The target was a cyclophilin-like domain-containing protein from Gammaproteobacteria.

Target sequence: MKVNMKVNQQVYRIELSDTPAARAFAQTLPVTLKMDDLNRNEKFAELAQALPTREARAGTIHAGDIMLYGTQTLVVFYQTFSSDYRYTPLGKIVAPDGLEAGLGEGTAEVTFY

Starting minibinder sequence: MKLSEEEIRRKAEELAKIAIDKVREALGLGDVKLTKESMEEYKKELKKLYNTLEQFRDMPIYKEAEYILMRFLVREAREQLEEEEKRR

All structures and outcomes here came from computational prediction, not from an assay.

## Step 1: binder Arg75

Relative to the starting design, arginine 75 to alanine seemed to disfavor predicted complex formation. Arg75, on binder helix 3, had packed against target Glu46. The variant could not be placed reliably, so blaming the loss of a long, positive side chain beside that acid remained an inference. The start stayed as the baseline.

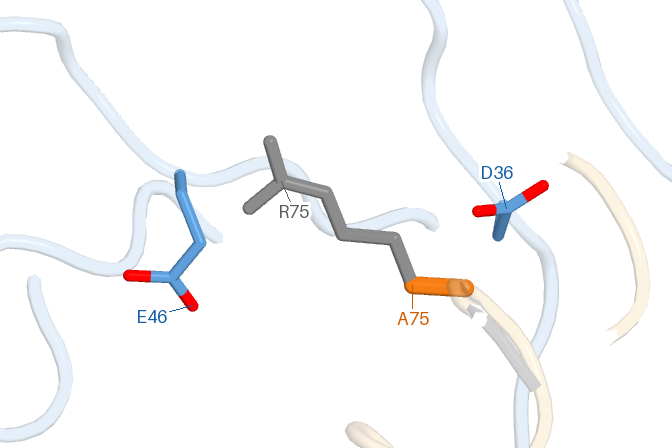
Arginine 75 to alanine, with the old side chain in gray, the new one in orange, and target Asp36 and Glu46 in blue. The close-ups each come from a single predicted structure, whose polar contacts are dashed; a bond that most other predictions lack is treated as absent in the text.

## Step 2: binder Tyr67

Next came tyrosine 67 to leucine, which greatly improved predicted binding. On helix 3, the tyrosine had rested against target Leu38, Glu42, Tyr69 and Tyr85 and hydrogen-bonded to Glu42 and Tyr87. Leucine kept only the packing with Tyr69 and Tyr85.

Binder Arg71, meanwhile, left target Leu38 and gained a salt bridge to Glu42 and a hydrogen bond to Tyr87. The smaller, nonpolar leucine probably freed those polar groups for a charged partner. This variant became the baseline.

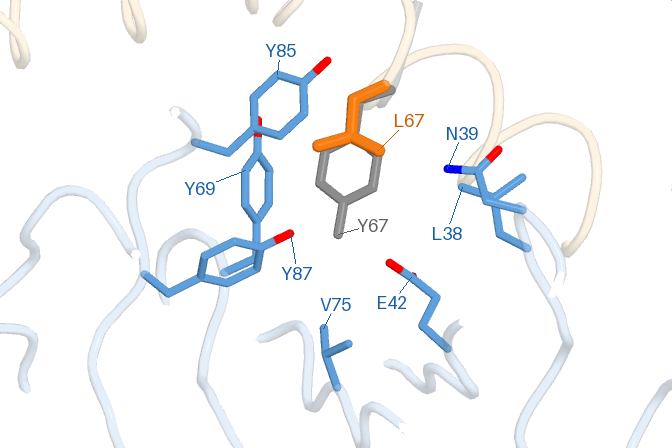
Tyrosine 67 to leucine, among target Leu38, Glu42, Tyr69, Tyr85 and Tyr87.

## Step 3: binder Leu67 and Arg71

The model estimated that leucine 67 to arginine with arginine 71 to histidine sharply diminished binding. Arg67 took over the salt bridge to target Glu42 and the hydrogen bond to Tyr87, both formerly made by binder Arg71. His71 hydrogen-bonded to target Glu42 and lay against Phe44, Tyr69 and Thr73. Reaching the same partners from one helical turn away was apparently no substitute, though neither swap was tested alone. The baseline was kept.

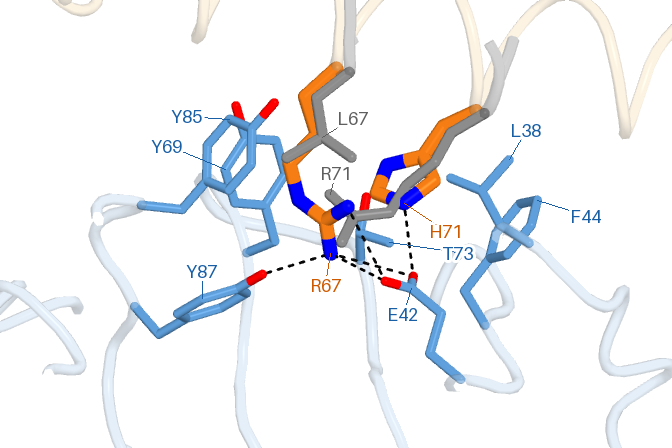
Leucine 67 to arginine and arginine 71 to histidine, with target Glu42, Phe44, Tyr69, Tyr85 and Tyr87.

## Step 4: binder Phe56

In the phenylalanine 56 to tyrosine variant, the modelled association was much weaker than in the baseline. This loop position had no lasting contact with the target before or after the hydroxyl was added, so the contacts did not explain the drop. The baseline did not change.

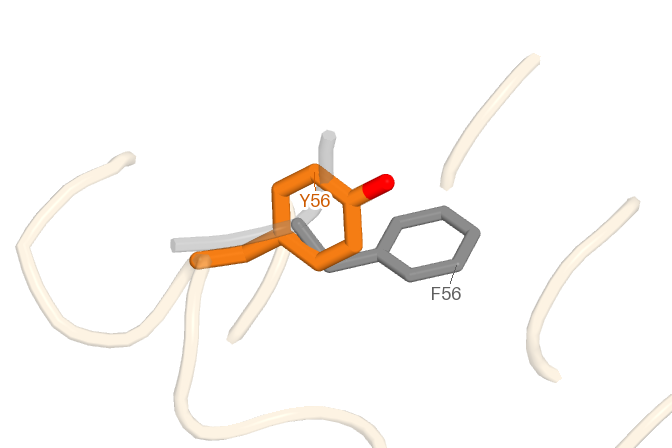
Phenylalanine 56 to tyrosine, with no target residue near enough to draw.

## Step 5: binder Glu45

When glutamate 45 to arginine was introduced, the computed verdict for binding was severe impairment. Neither residue engaged the target steadily from this spot on helix 2. Elsewhere, binder Lys63 settled against target Tyr85, while binder Glu82 lost its packing with target Lys34. The charge reversal may have acted indirectly, but these shifts gave no clear cause. The swap was dropped.

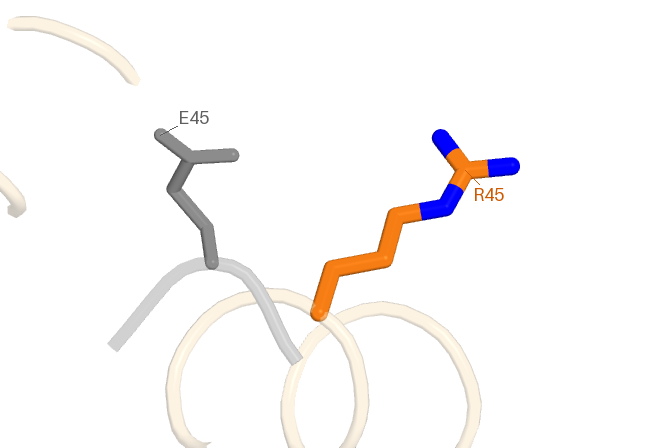
Glutamate 45 to arginine, with the old binder laid onto the new pose and no target residue within drawing range.

## Step 6: binder Glu5 and Arg75

Binding-wise, the variant with glutamate 5 to tyrosine and arginine 75 to lysine was predicted to be heavily impaired. Glu5, on helix 1, had leaned on target Arg86, and binder Arg75 on target Glu46. Tyrosine removed a negative charge beside an arginine, while lysine kept its position's charge but shortened the reach. Either could have mattered, and no dependable complex emerged to inspect. Neither swap was kept.

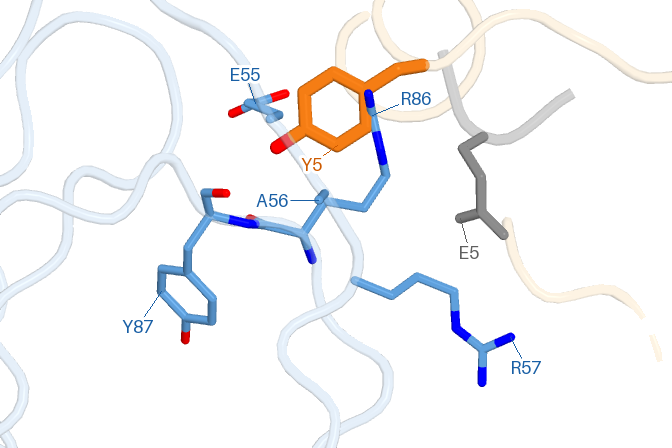
Glutamate 5 to tyrosine, laid onto the earlier pose near target Glu55, Arg57 and Arg86.

## Step 7: binder Leu15 and Arg71

Relative to the baseline, leucine 15 to phenylalanine with arginine 71 to histidine seemed to strongly disfavor the modelled complex. Position 15, on helix 1, made no steady target contact in either form. His71 still met target Phe44 and Tyr69, but the Glu42 salt bridge became a hydrogen bond and the link to Tyr87 disappeared. A short, mostly neutral histidine was a plausible cause, although the bulkier Phe15 could also have disturbed the binder. The baseline stood.

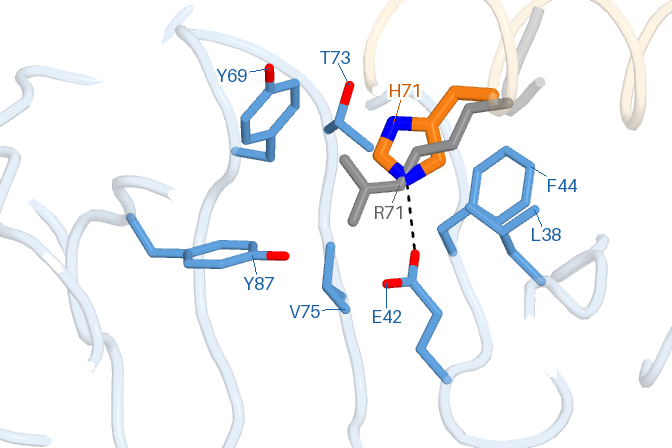
Arginine 71 to histidine, with target Glu42, Phe44, Tyr69 and Tyr87.

## Step 8: binder Lys63

This step tried lysine 63 to isoleucine, which greatly worsened predicted binding. Lys63, on helix 3, had only grazed target Tyr85, whereas isoleucine packed against it. That added contact did not account for the decline. Branching close to the backbone may have suited this part of the helix poorly. Lysine was retained.

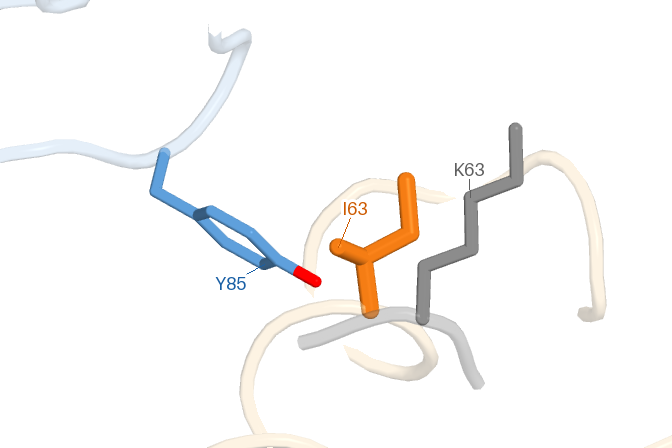
Lysine 63 to isoleucine, beside target Tyr85.

## Step 9: binder Arg71

By the model's estimate, arginine 71 to glutamate diminished binding severely. The arginine had paired with target Glu42, hydrogen-bonded to Tyr87 and lain against Phe44 and Tyr69. The variant had no trustworthy placement, but an acid facing Glu42 would be expected to turn attraction into repulsion. The swap was set aside.

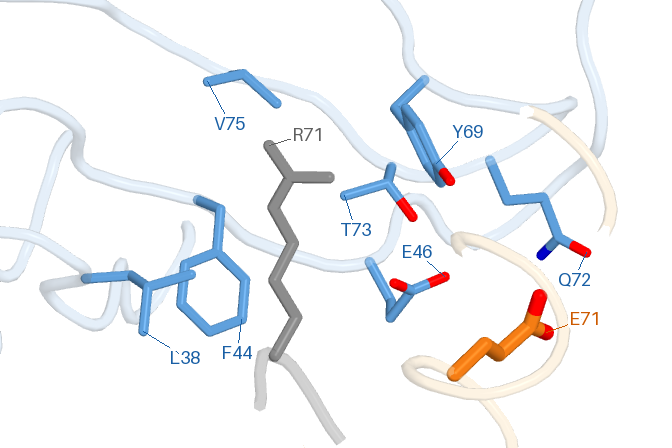
Arginine 71 to glutamate, laid onto the earlier pose near target Phe44, Glu46 and Tyr69.

## Step 10: binder Lys63 and Leu67

With lysine 63 to glutamate and leucine 67 to isoleucine, the predicted hold on the target was far weaker than the baseline's. Glu63 made a backbone hydrogen bond to target Tyr85, which lysine had only brushed. Ile67 kept leucine's contacts with target Tyr69 and Tyr85 and added Leu38, while binder Arg9 stopped packing against target Tyr69. These modest changes did not explain so large a loss or single out either swap. Both were dropped.

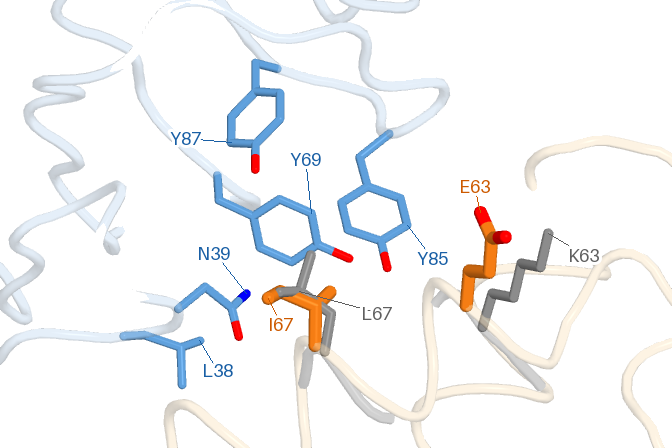
Leucine 67 to isoleucine and lysine 63 to glutamate, with target Leu38, Tyr69 and Tyr85.

## Step 11: binder Arg71

Once arginine 71 to threonine was introduced, the predicted verdict was a large impairment of binding. No reliable arrangement of the complex was found. Short, uncharged threonine presumably could not replace arginine's links to target Glu42 and Tyr87, which suggested that the position needed reach and positive charge as well as freedom from repulsion. Arg71 stayed in the baseline.

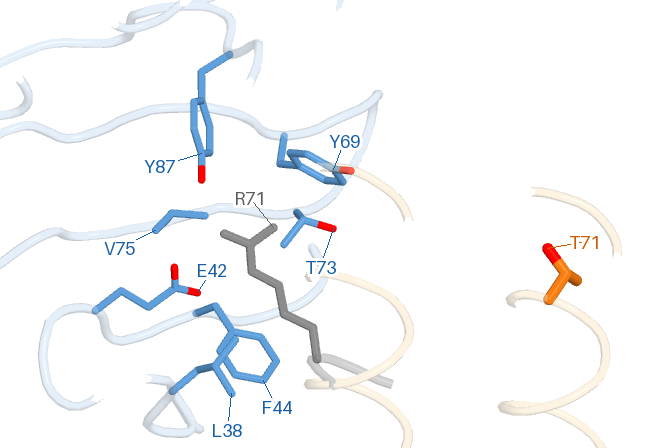
Arginine 71 to threonine, laid onto the earlier pose near target Glu42, Phe44, Tyr69 and Tyr87.

## Step 12: binder Lys63 and Leu67

In computed binding, the variant with lysine 63 to methionine and leucine 67 to arginine was badly impaired. Both original residues had sat by target Tyr85, with the leucine also against Tyr69, but the new contacts were too uncertain to read. Arg67 might have competed with binder Arg71 for target Glu42, though methionine's share was unknown. The baseline held.

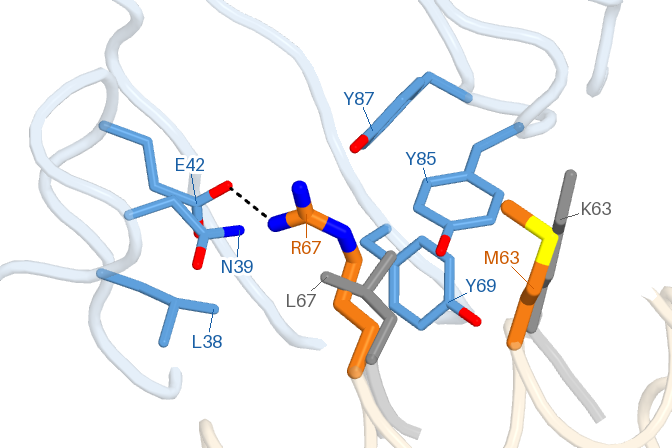
Leucine 67 to arginine and lysine 63 to methionine, with target Glu42, Tyr69, Tyr85 and Tyr87.

## Step 13: binder Glu64

Compared with the baseline, glutamate 64 to glutamine appeared to strongly disfavor predicted complex formation. Glu64, on helix 3, had hydrogen-bonded to target Tyr69 and rested on Tyr85. The variant could not be positioned with confidence. Glutamine is similar in size but neutral, so the charged carboxylate, a stronger acceptor for a tyrosine hydroxyl, probably mattered. Glutamate was retained.

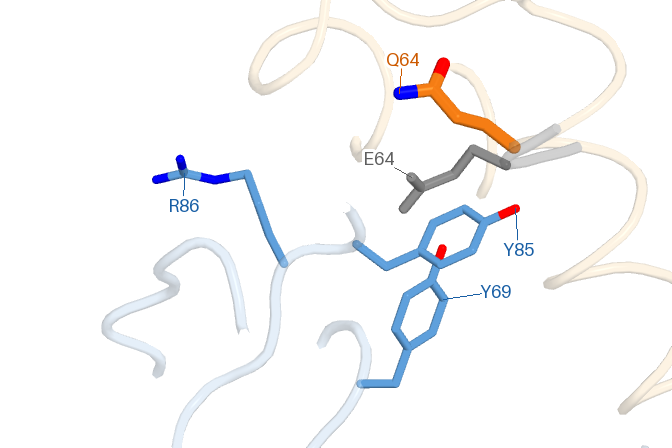
Glutamate 64 to glutamine, with target Tyr69, Tyr85 and Arg86.

## Step 14: binder Glu5 and Phe56

Next came glutamate 5 to proline with phenylalanine 56 to tyrosine, which together improved predicted binding. Pro5 packed against target Arg86 as glutamate had, binder Tyr56 had no steady target partner, and binder Leu67 lost its packing with target Tyr69.

Because Tyr56 alone had fared much worse in step 4, the comparison pointed to proline, at least alongside Tyr56. The contacts did not show why, though proline's rigid ring may have steadied the start of helix 1. Both swaps entered the baseline.

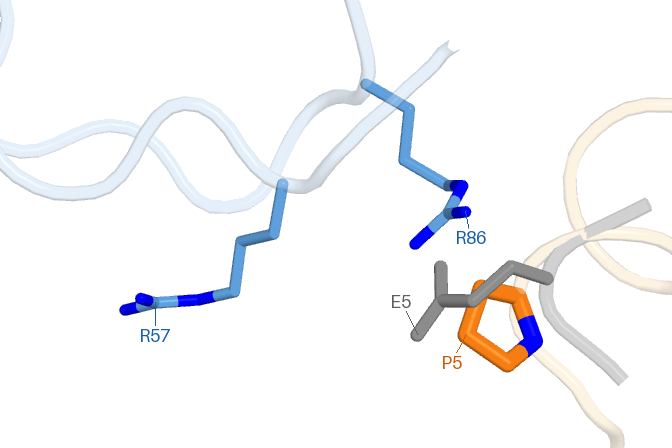
Glutamate 5 to proline, beside target Arg57 and Arg86.

## Step 15: binder Lys63

The model estimated that lysine 63 to phenylalanine left binding about the same. Lysine's glancing contact with target Tyr85 gave way to a backbone hydrogen bond, which requires no particular side chain. A positive charge therefore seemed dispensable here, at least in this baseline. The swap was not carried forward.

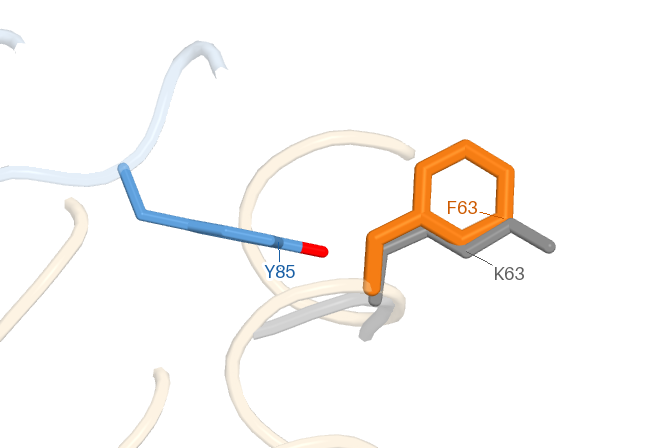
Lysine 63 to phenylalanine, beside target Tyr85.

## Step 16: binder Ile68 and Arg78

In the variant with isoleucine 68 to leucine and arginine 78 to valine, modelled binding was far weaker than in the baseline. On helix 3, Ile68 had packed against target Tyr69. Binder Arg78 had formed a salt bridge with target Asp36 and touched Thr107 and the like-charged Lys34. The variant yielded no convincing complex. Valine could not supply that bridge, but the altered shape at position 68 might also have contributed. Neither swap was kept.

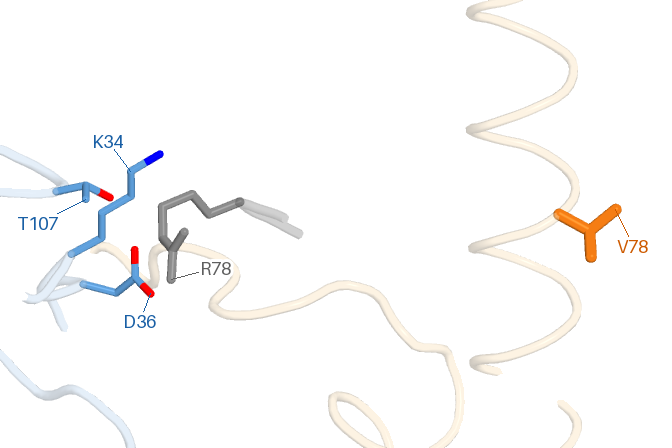
Arginine 78 to valine, laid onto the earlier pose near target Lys34, Asp36 and Thr107.

## The final design

The best design was the step 14 variant, carrying glutamate 5 to proline, phenylalanine 56 to tyrosine and tyrosine 67 to leucine. It ranked far above the start, with a confidently predicted interface.

Final sequence: MKLSPEEIRRKAEELAKIAIDKVREALGLGDVKLTKESMEEYKKELKKLYNTLEQYRDMPIYKEAELILMRFLVREAREQLEEEEKRR

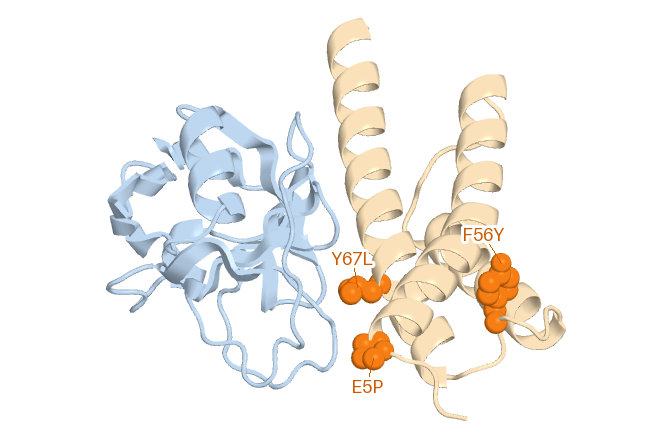
The whole final complex, with the target in pale blue, the binder in pale orange and the side chains that differ from the start as orange spheres.

## What the predictions favored

Binder helix 3 carried most of the interface. The predictions favored arginine at 71, long enough to lie on target Phe44 while bonding to Glu42 and Tyr87, and leucine at 67, which met target Tyr85 and apparently left that arginine room. They also preferred glutamate at 64, facing target Tyr69, and arginine at 75, against target Glu46.

Other helix 3 contacts were modelled but never tested singly. Binder Ile68, Met70 and Val74 supplied nonpolar packing against target Tyr69, Leu38 and Phe44, respectively, while binder Arg78 and Glu82 paired with target Asp36 and Lys34. On helix 1, the unvaried Glu6 and Arg9 formed salt bridges with target Arg86 and Glu55, and proline was favored at binder position 5 in combination with Tyr56.

In the binder, the predictions argued against a short or acidic residue at 71, bulky tyrosine at 67, neutral glutamine at 64, alanine at 75 and isoleucine at 63. Away from the interface, they disfavored arginine at 45 and tyrosine at 56 without Pro5. Overall, they favored compact nonpolar packing that let charged side chains reach their partners on the target.